User: The target is a SPOR domain-containing protein from Geobacteraceae.

Target sequence: MTACGDGDGSANLPGTQRQYEWVALEQLLLPTPLPENGKYAILVGEFAVVEGANNLHLQVTALGLLSSIIPVVDKDGQHSFFVSAGSFESLDEAREHRLPISRDLRINDPLSIILLPPEN

Starting minibinder: SVDYEKIVEERLEDYGMLGAPEYEEGYVEVSVYQESKDGEPYYAEADVESEEQLLRFLDKVIALFESLRR

Modelled complex:
Amino acid sequence: MTACGDGDGSANLPGTQRQYEWVALEQLLLPTPLPENGKYAILVGEFAVVEGANNLHLQVTALGLLSSIIPVVDKDGQHSFFVSAGSFESLDEAREHRLPISRDLRINDPLSIILLPPEN
Amino acid sequence: SVDYEKIVEERLEDYGMLGAPEYEEGYVEVSVYQESKDGEPYYAEADVESEEQLLRFLDKVIALFESLRR
Repeated sequence: MTACGDGDGSANLPGTQRQYEWVALEQLLLPTPLPENGKYAILVGEFAVVEGANNLHLQVTALGLLSSIIPVVDKDGQHSFFVSAGSFESLDEAREHRLPISRDLRINDPLSIILLPPEN
Repeated sequence: SVDYEKIVEERLEDYGMLGAPEYEEGYVEVSVYQESKDGEPYYAEADVESEEQLLRFLDKVIALFESLRR
């Protein structure tokens, strides 16, 4: 009985893929004073599972806007996925786009402005 | 007509939060402020076009800020 049939080839996983880098919810809130080089976006959705976030993310990009799916953890340790629309250089620029984005996405809820996490 | 200032004040009163409407053309910009016990204030704002949107925004912010106070 020599069933050392060997590998089936399913073990070729990418060795460097990392988990999402979770962002604390507090880091997305607007601080006082605002950071000098902050980037701002419209928060267009919050989802418990990434599949829901993927659908909205695609809708945002279909409008020609930058979009990110941000993995978020709150103080209670609950995980969620935020979808951002746009990447604005100032709070005032984000304010100018808030209602147009809401209307283009047919979102009836008022939309928040978030501080995008630093790029790295 | 809708009195946004009264609604904001009444809805936030029980939570120790301050809010202010700013009237614009065709919408109202509403801000909500709650000072953190550790001295890091939190701030939220939205544009609302109706009492229904206002109440949804206020309820969302209240839930968010209350979760951060724990």

Model: All structures and binding changes here are computed predictions, not measurements.

User: The first trial is D47N. Binder D47 lies against target R98 and forms a salt bridge with it. The replacement would impair predicted recognition. True?

Model: True, recognition is predicted to suffer, so D47 stays. The variant has no reliable bound pose. Asparagine is similar in size but neutral, which suggests the charge matters.

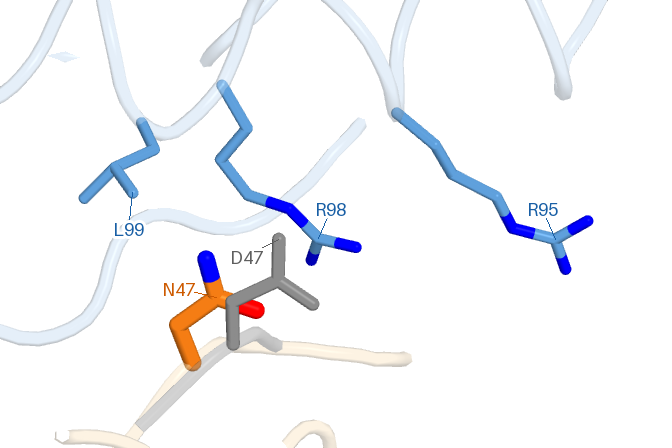
D47N beside target R95, R98 and L99, with the old side chain gray, the new one orange and target residues blue. Dashes in these pictures mark polar contacts in a single prediction; a bond that most other predictions lack is treated as absent in the text.

User: Binder L68 rests on target E26 and L29. How does L68F compare with the starting design in predicted affinity?

Model: It is predicted to fall short. Its placement is uncertain, but a rigid aromatic ring may fit this helix position less well than leucine.

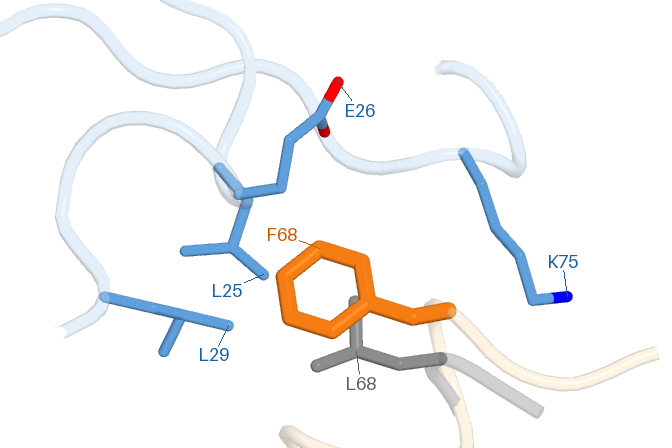
L68F beside target L25, E26, L29 and K75.

User: Binder E29 forms salt bridges with target R95 and R98, R56 with target D109, and R70 with target D76, while F57 touches target P110. Should E29D/R56Q/F57S/R70Q go into affinity maturation?

Model: No; it is predicted to undermine binding severely. No dependable pose emerges. Removing two charges and a ring while shortening an acid could weaken several contacts, but no single replacement can be blamed.

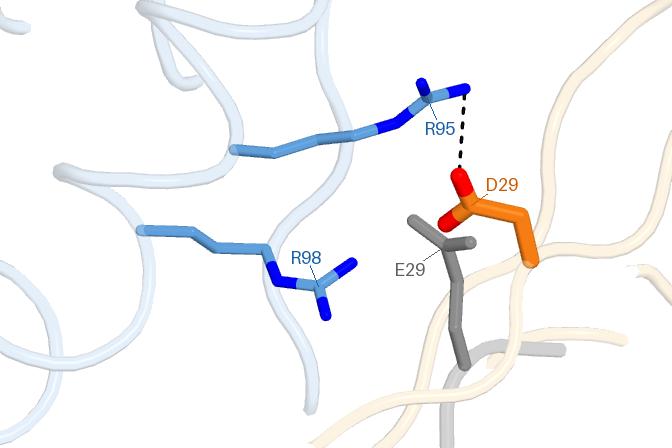
E29D beside target R95 and R98.

User: Binder P41 grazes target T32, and R56 pairs with target D109. Binder E45 bridges target R95 and R98, with a backbone hydrogen bond to the latter. Can I order P41F/E45M/R56Y without expecting weaker binding?

Model: No, predicted binding drops sharply. The new contacts are unclear, though neither methionine nor tyrosine can keep the old salt bridges, a plausible cost.

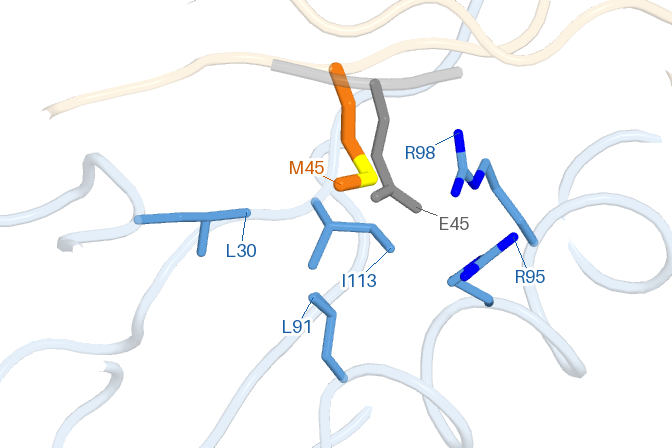
E45M among target L30, L91, R95, R98 and I113.

User: Binder P21 has no stable target contact, P41 skims target T32, and E45 pairs with target R95 and R98. P21V/P41V/E45D would impair predicted recognition. True?

Model: Not true; predicted recognition improves, making this the best design so far. Binder V41 packs against target T32 and forms backbone hydrogen bonds with it. Binder D45 keeps both salt bridges, Y43 gains a hydrogen bond to target R95, and V21 makes no lasting contact. Valine favors strands and has the backbone NH that proline lacks, which may help, though its effect is not isolated.

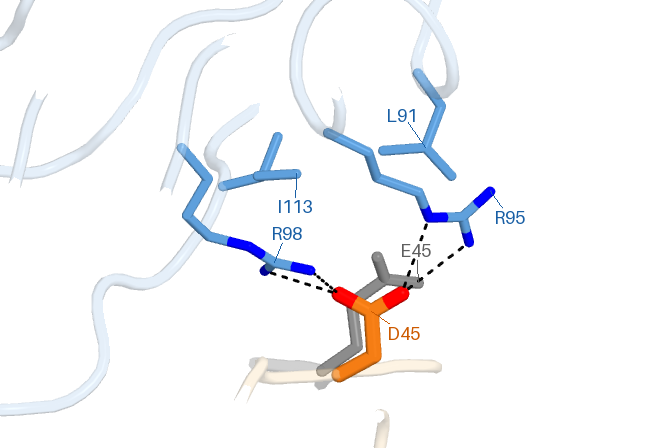
E45D among target L91, R95, R98 and I113.

User: Binder L68 now leans on target L29. How does L68K compare with the best design so far?

Model: Its predicted affinity falls far short. It cannot be placed reliably, but a charged lysine is probably a poor partner for the target's nonpolar leucine.

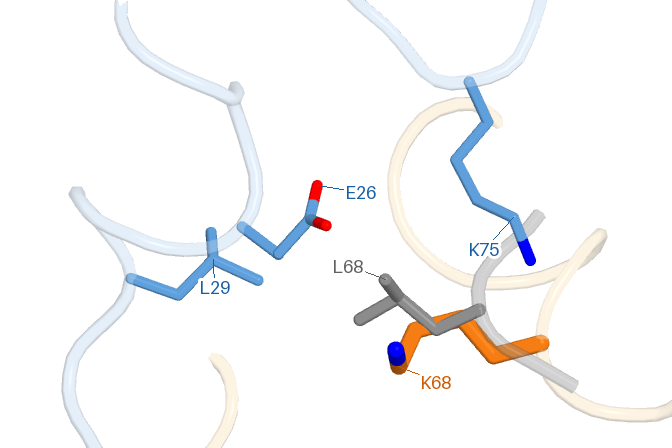
L68K beside target E26, L29 and K75.

User: Binder V41 hydrogen-bonds to target T32, D45 pairs with target R95 and R98, and L64 touches target L25 and L29. Should V41L/D45N/L64Y go forward?

Model: No; it is expected to weaken binding. The pose is unresolved. Neutralizing the acid or crowding the target leucines with tyrosine could each contribute.

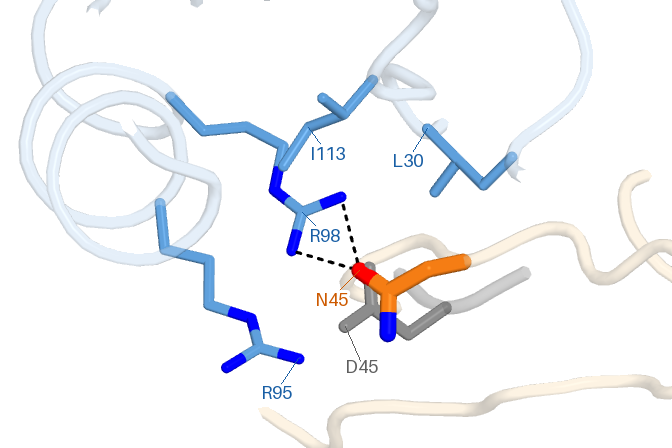
D45N among target L30, R95, R98 and I113.

User: Binder V41, D45 and L64 have those same contacts, while E51 has no steady one. Can I order V41P/D45E/E51K/L64I without a predicted loss?

Model: No, modelled binding drops. Yet binder P41 keeps a backbone hydrogen bond with target T32, E45 bridges both target arginines, and I64 meets both target leucines. Binder K51 stays unengaged. These largely preserved contacts do not readily explain the loss, although proline forms fewer hydrogen bonds here than valine.

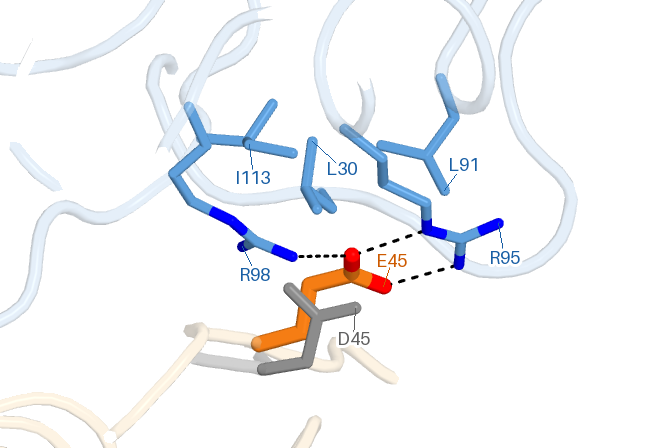
D45E among target L30, L91, R95, R98 and I113.

User: Binder S1, at the chain's tip, has no regular target partner. S1M would impair predicted recognition. True?

Model: True, predicted recognition is impaired. The variant lacks a trustworthy pose, and the contacts offer no explanation.

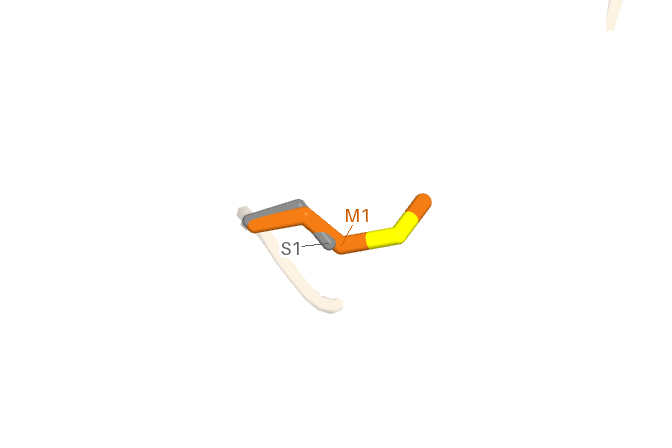
S1M, with no target residue close enough to draw.

User: Binder A46 brushes target R98 and P110, and R70 now only grazes target K75. Binder D47 pairs with target R98 and touches target L99. How does A46N/D47P/R70M compare with the best design so far?

Model: It falls far below it in predicted affinity. Its bound arrangement is uncertain. Proline removes the acid and may distort the binder strand, but the other replacements could share the blame.

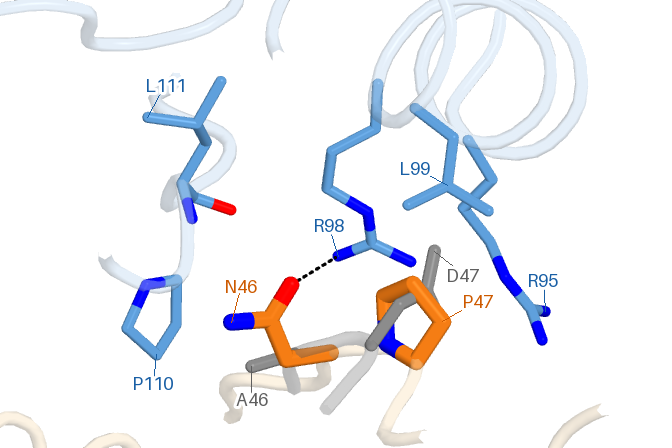
A46N/D47P near target R95, R98, L99, P110 and L111.

User: Binder Q53 hydrogen-bonds to the backbone of target N108 and, like binder F57, rests on target P110. Binder L64 covers target L25 and L29. Does Q53E/F57L/L64Q belong in affinity maturation?

Model: No; predicted binding is much weaker. No convincing pose emerges. Added charge, a lost ring and a polar group facing leucines may together spoil this helix's fit.

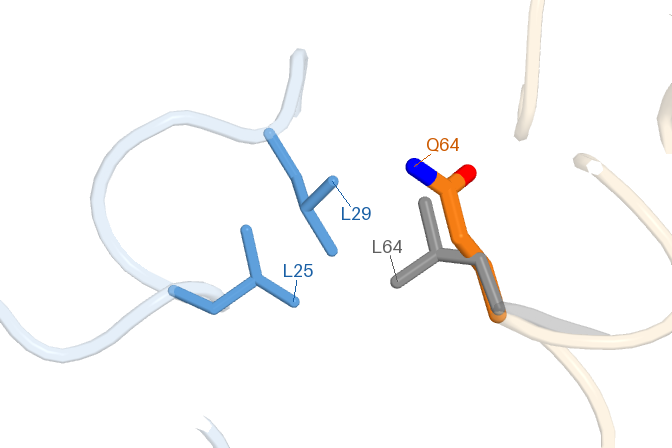
L64Q beside target L25 and L29.

User: Binder S36 has no lasting target contact, V41 hydrogen-bonds to target T32, and D45 bridges target R95 and R98. Can I order S36G/V41P/D45E and expect to keep binding?

Model: No, binding is predicted to decline. Binder G36 remains unengaged and E45 keeps the salt bridges, but P41 scarcely reaches target T32. Weaker strand pairing is a plausible cause.

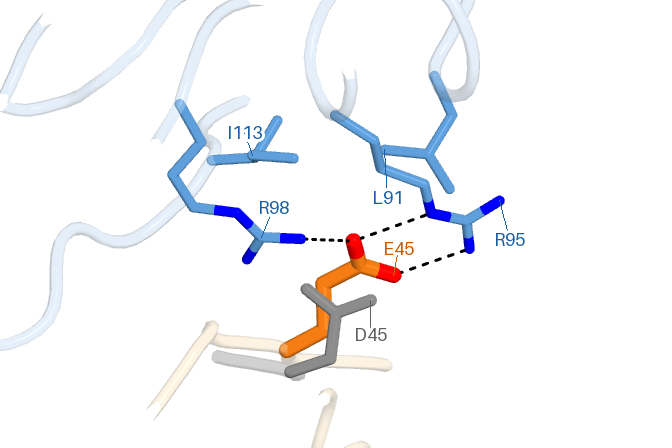
D45E near target L91, R95, R98 and I113.

User: Binder E29 pairs with target R95, D45 with target R95 and R98, and D47 with target R98. Binder Q34 has no steady partner. E29F/Q34F/D45E/D47N would impair predicted recognition. True?

Model: Not true; recognition is predicted to improve, and this becomes the best design so far. Binder E45 keeps its salt bridges and also packs against both arginines. Binder F29 and N47 only brush the target, and F34 makes no stable contact. Glutamate's extra reach may help, but the contacts do not clearly explain a gain despite lost salt bridges.

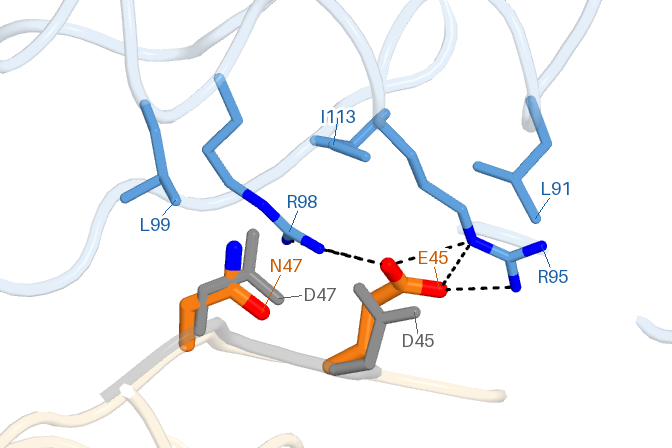
D45E/D47N among target L91, R95, R98, L99 and I113.

User: Binder N47 lightly touches target R98, L99 and P110. How does N47D compare with the best design so far?

Model: It outperforms it in predicted affinity and is carried forward. Binder D47 regains its salt bridge to target R98 and its packing against target L99, while binder F57 settles onto target P110. This single replacement mirrors the first trial, suggesting that the previous combination improved in spite of D47N.

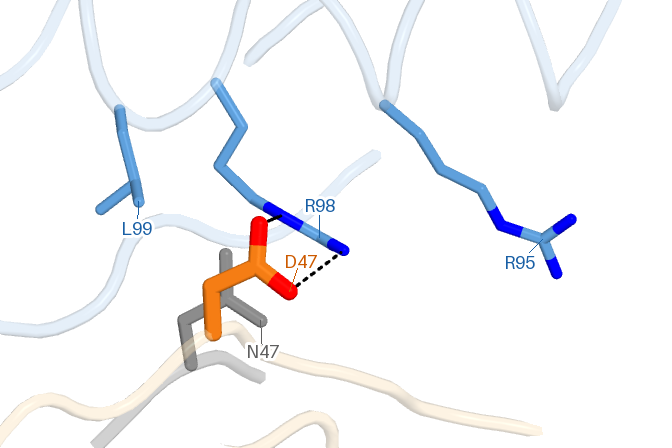
N47D beside target R95, R98 and L99.

User: Binder F29 skims target R95 and R98, D47 engages target R98 and L99, L68 touches target E26 and L29, and R70 pairs with target D76. Should F29L/D47E/L68R/R70M go into affinity maturation?

Model: No; it is predicted to undermine binding greatly. Binder E47 and R68 keep the same partners, and binder L29 grazes target R98. Binder M70 loses the salt bridge, and another between binder E49 and target R103 disappears. Those losses may matter, as may a charge beside target L29, echoing L68K.

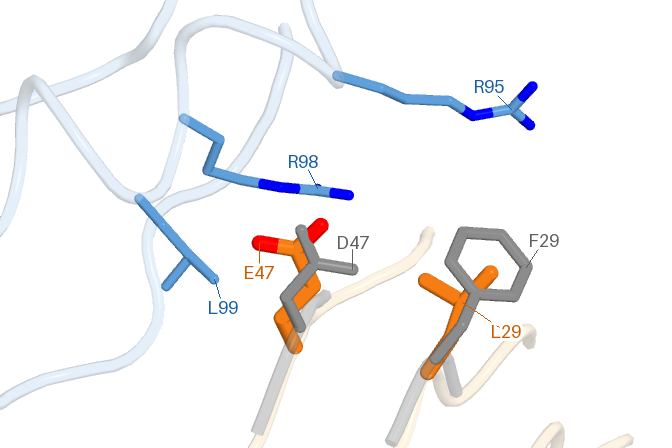
F29L/D47E near target R95, R98 and L99.

User: Binder E9 and Y15, in the first helix, lack steady target contacts, while L64 sits against target L25 and L29. Can I order E9K/Y15L/L64I without expecting a loss?

Model: Yes, predicted binding improves, giving a new best design so far. Binder I64 touches the same leucines, K9 and L15 stay unengaged, and binder E49 loses its salt bridge to target R103. Isoleucine's shape may suit the patch, but L64I also appeared in a losing combination, so the cause remains open.

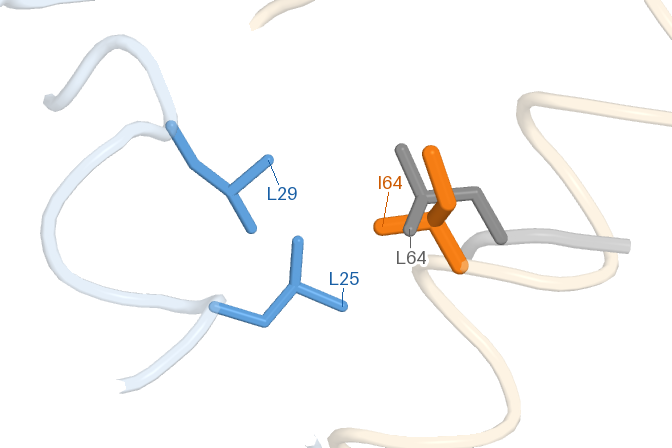
L64I beside target L25 and L29.

User: Binder E24, in the first strand, has no consistent target contact. E24F would impair predicted recognition. True?

Model: Not true; predicted recognition stays about level, and the replacement is not kept. Binder F24 finds no partner either, which probably explains the indifference, although binder Y27 loses its packing against target L99.

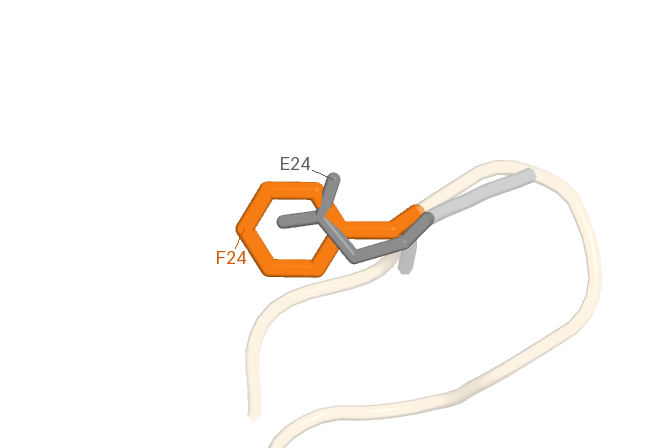
E24F, with no target residue near enough to show.

User: Binder E24 is unengaged, F29 brushes target R95 and R98, and I64 rests on target L25 and L29. How does E24Y/F29E/I64L compare with the best design so far?

Model: It falls short in predicted affinity. Yet binder E29 bridges both arginines, E49 regains target R103, L64 keeps both leucine contacts, and Y24 stays free. The contacts do not explain this, and extra salt bridges evidently do not guarantee a better prediction.

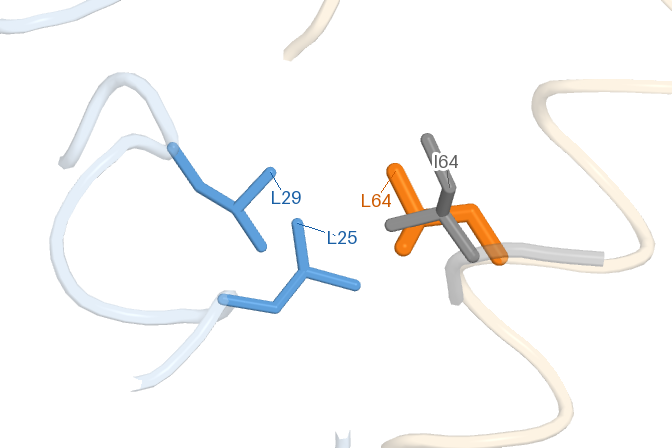
I64L beside target L25 and L29.

User: Binder F29 grazes target R95 and R98, V41 shares a backbone hydrogen bond with target T32, and F65 just reaches target L29. Should F29L/V41P/F65K go forward?

Model: No; modelled binding is far weaker. Binder P41 touches target T32 without the hydrogen bond, binder L29 skims target R98, and K65 has no stable partner. Some packing appears elsewhere, but binder R70 loses target D76. The lost polar contacts may contribute, as may exchanging a nonpolar helix residue for lysine.

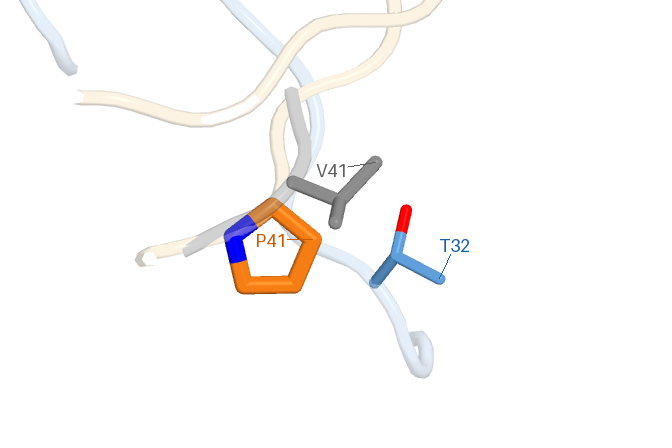
V41P beside target T32.

User: Which design is best overall, and what does this target want?

Model: The best is the design that emerges from the E9K/Y15L/L64I trial: SVDYEKIVKERLEDLGMLGAVEYEEGYVFVSVYFESKDGEVYYAEADVESEEQLLRFLDKVIAIFESLRR

It differs from the start by E9K/Y15L/P21V/E29F/Q34F/P41V/L64I and is predicted to bind far better, with a confidently modelled interface.

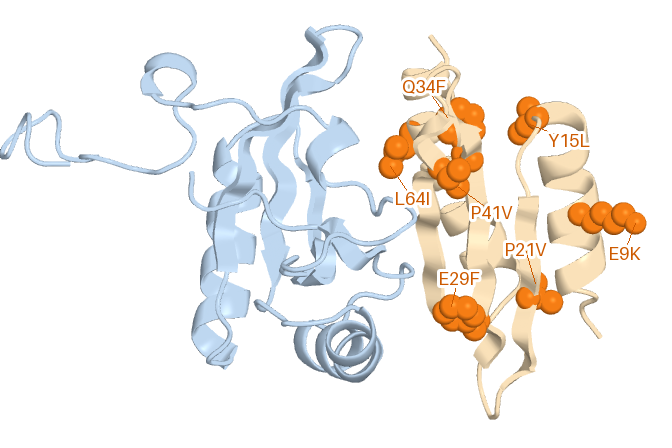
The final complex, with the target pale blue, the binder pale orange and side chains that differ from the start as orange spheres.

The predictions favor a binder strand that pairs backbone to backbone with the target, through V41 with target T32 and Y43 with target L30. Farther along, they favor acids: binder E45 facing target R95 and R98, and D47 facing target R98. Either acid can serve at position 45, while single replacements support aspartate over asparagine at 47.

They also favor nonpolar packing. Binder I64 covers target L25 and L29, with Y42 and L68 also on the latter, and binder V48 and F57 meet target P110. Polar links join binder Q53 to target N108, R56 to target D109 and R70 to target D76, though none is tested alone.

The predictions argue against lysine or phenylalanine at binder position 68. From combined replacements only, they also disfavor proline at 41 or 47, a neutral residue at 45, and a polar one at 64.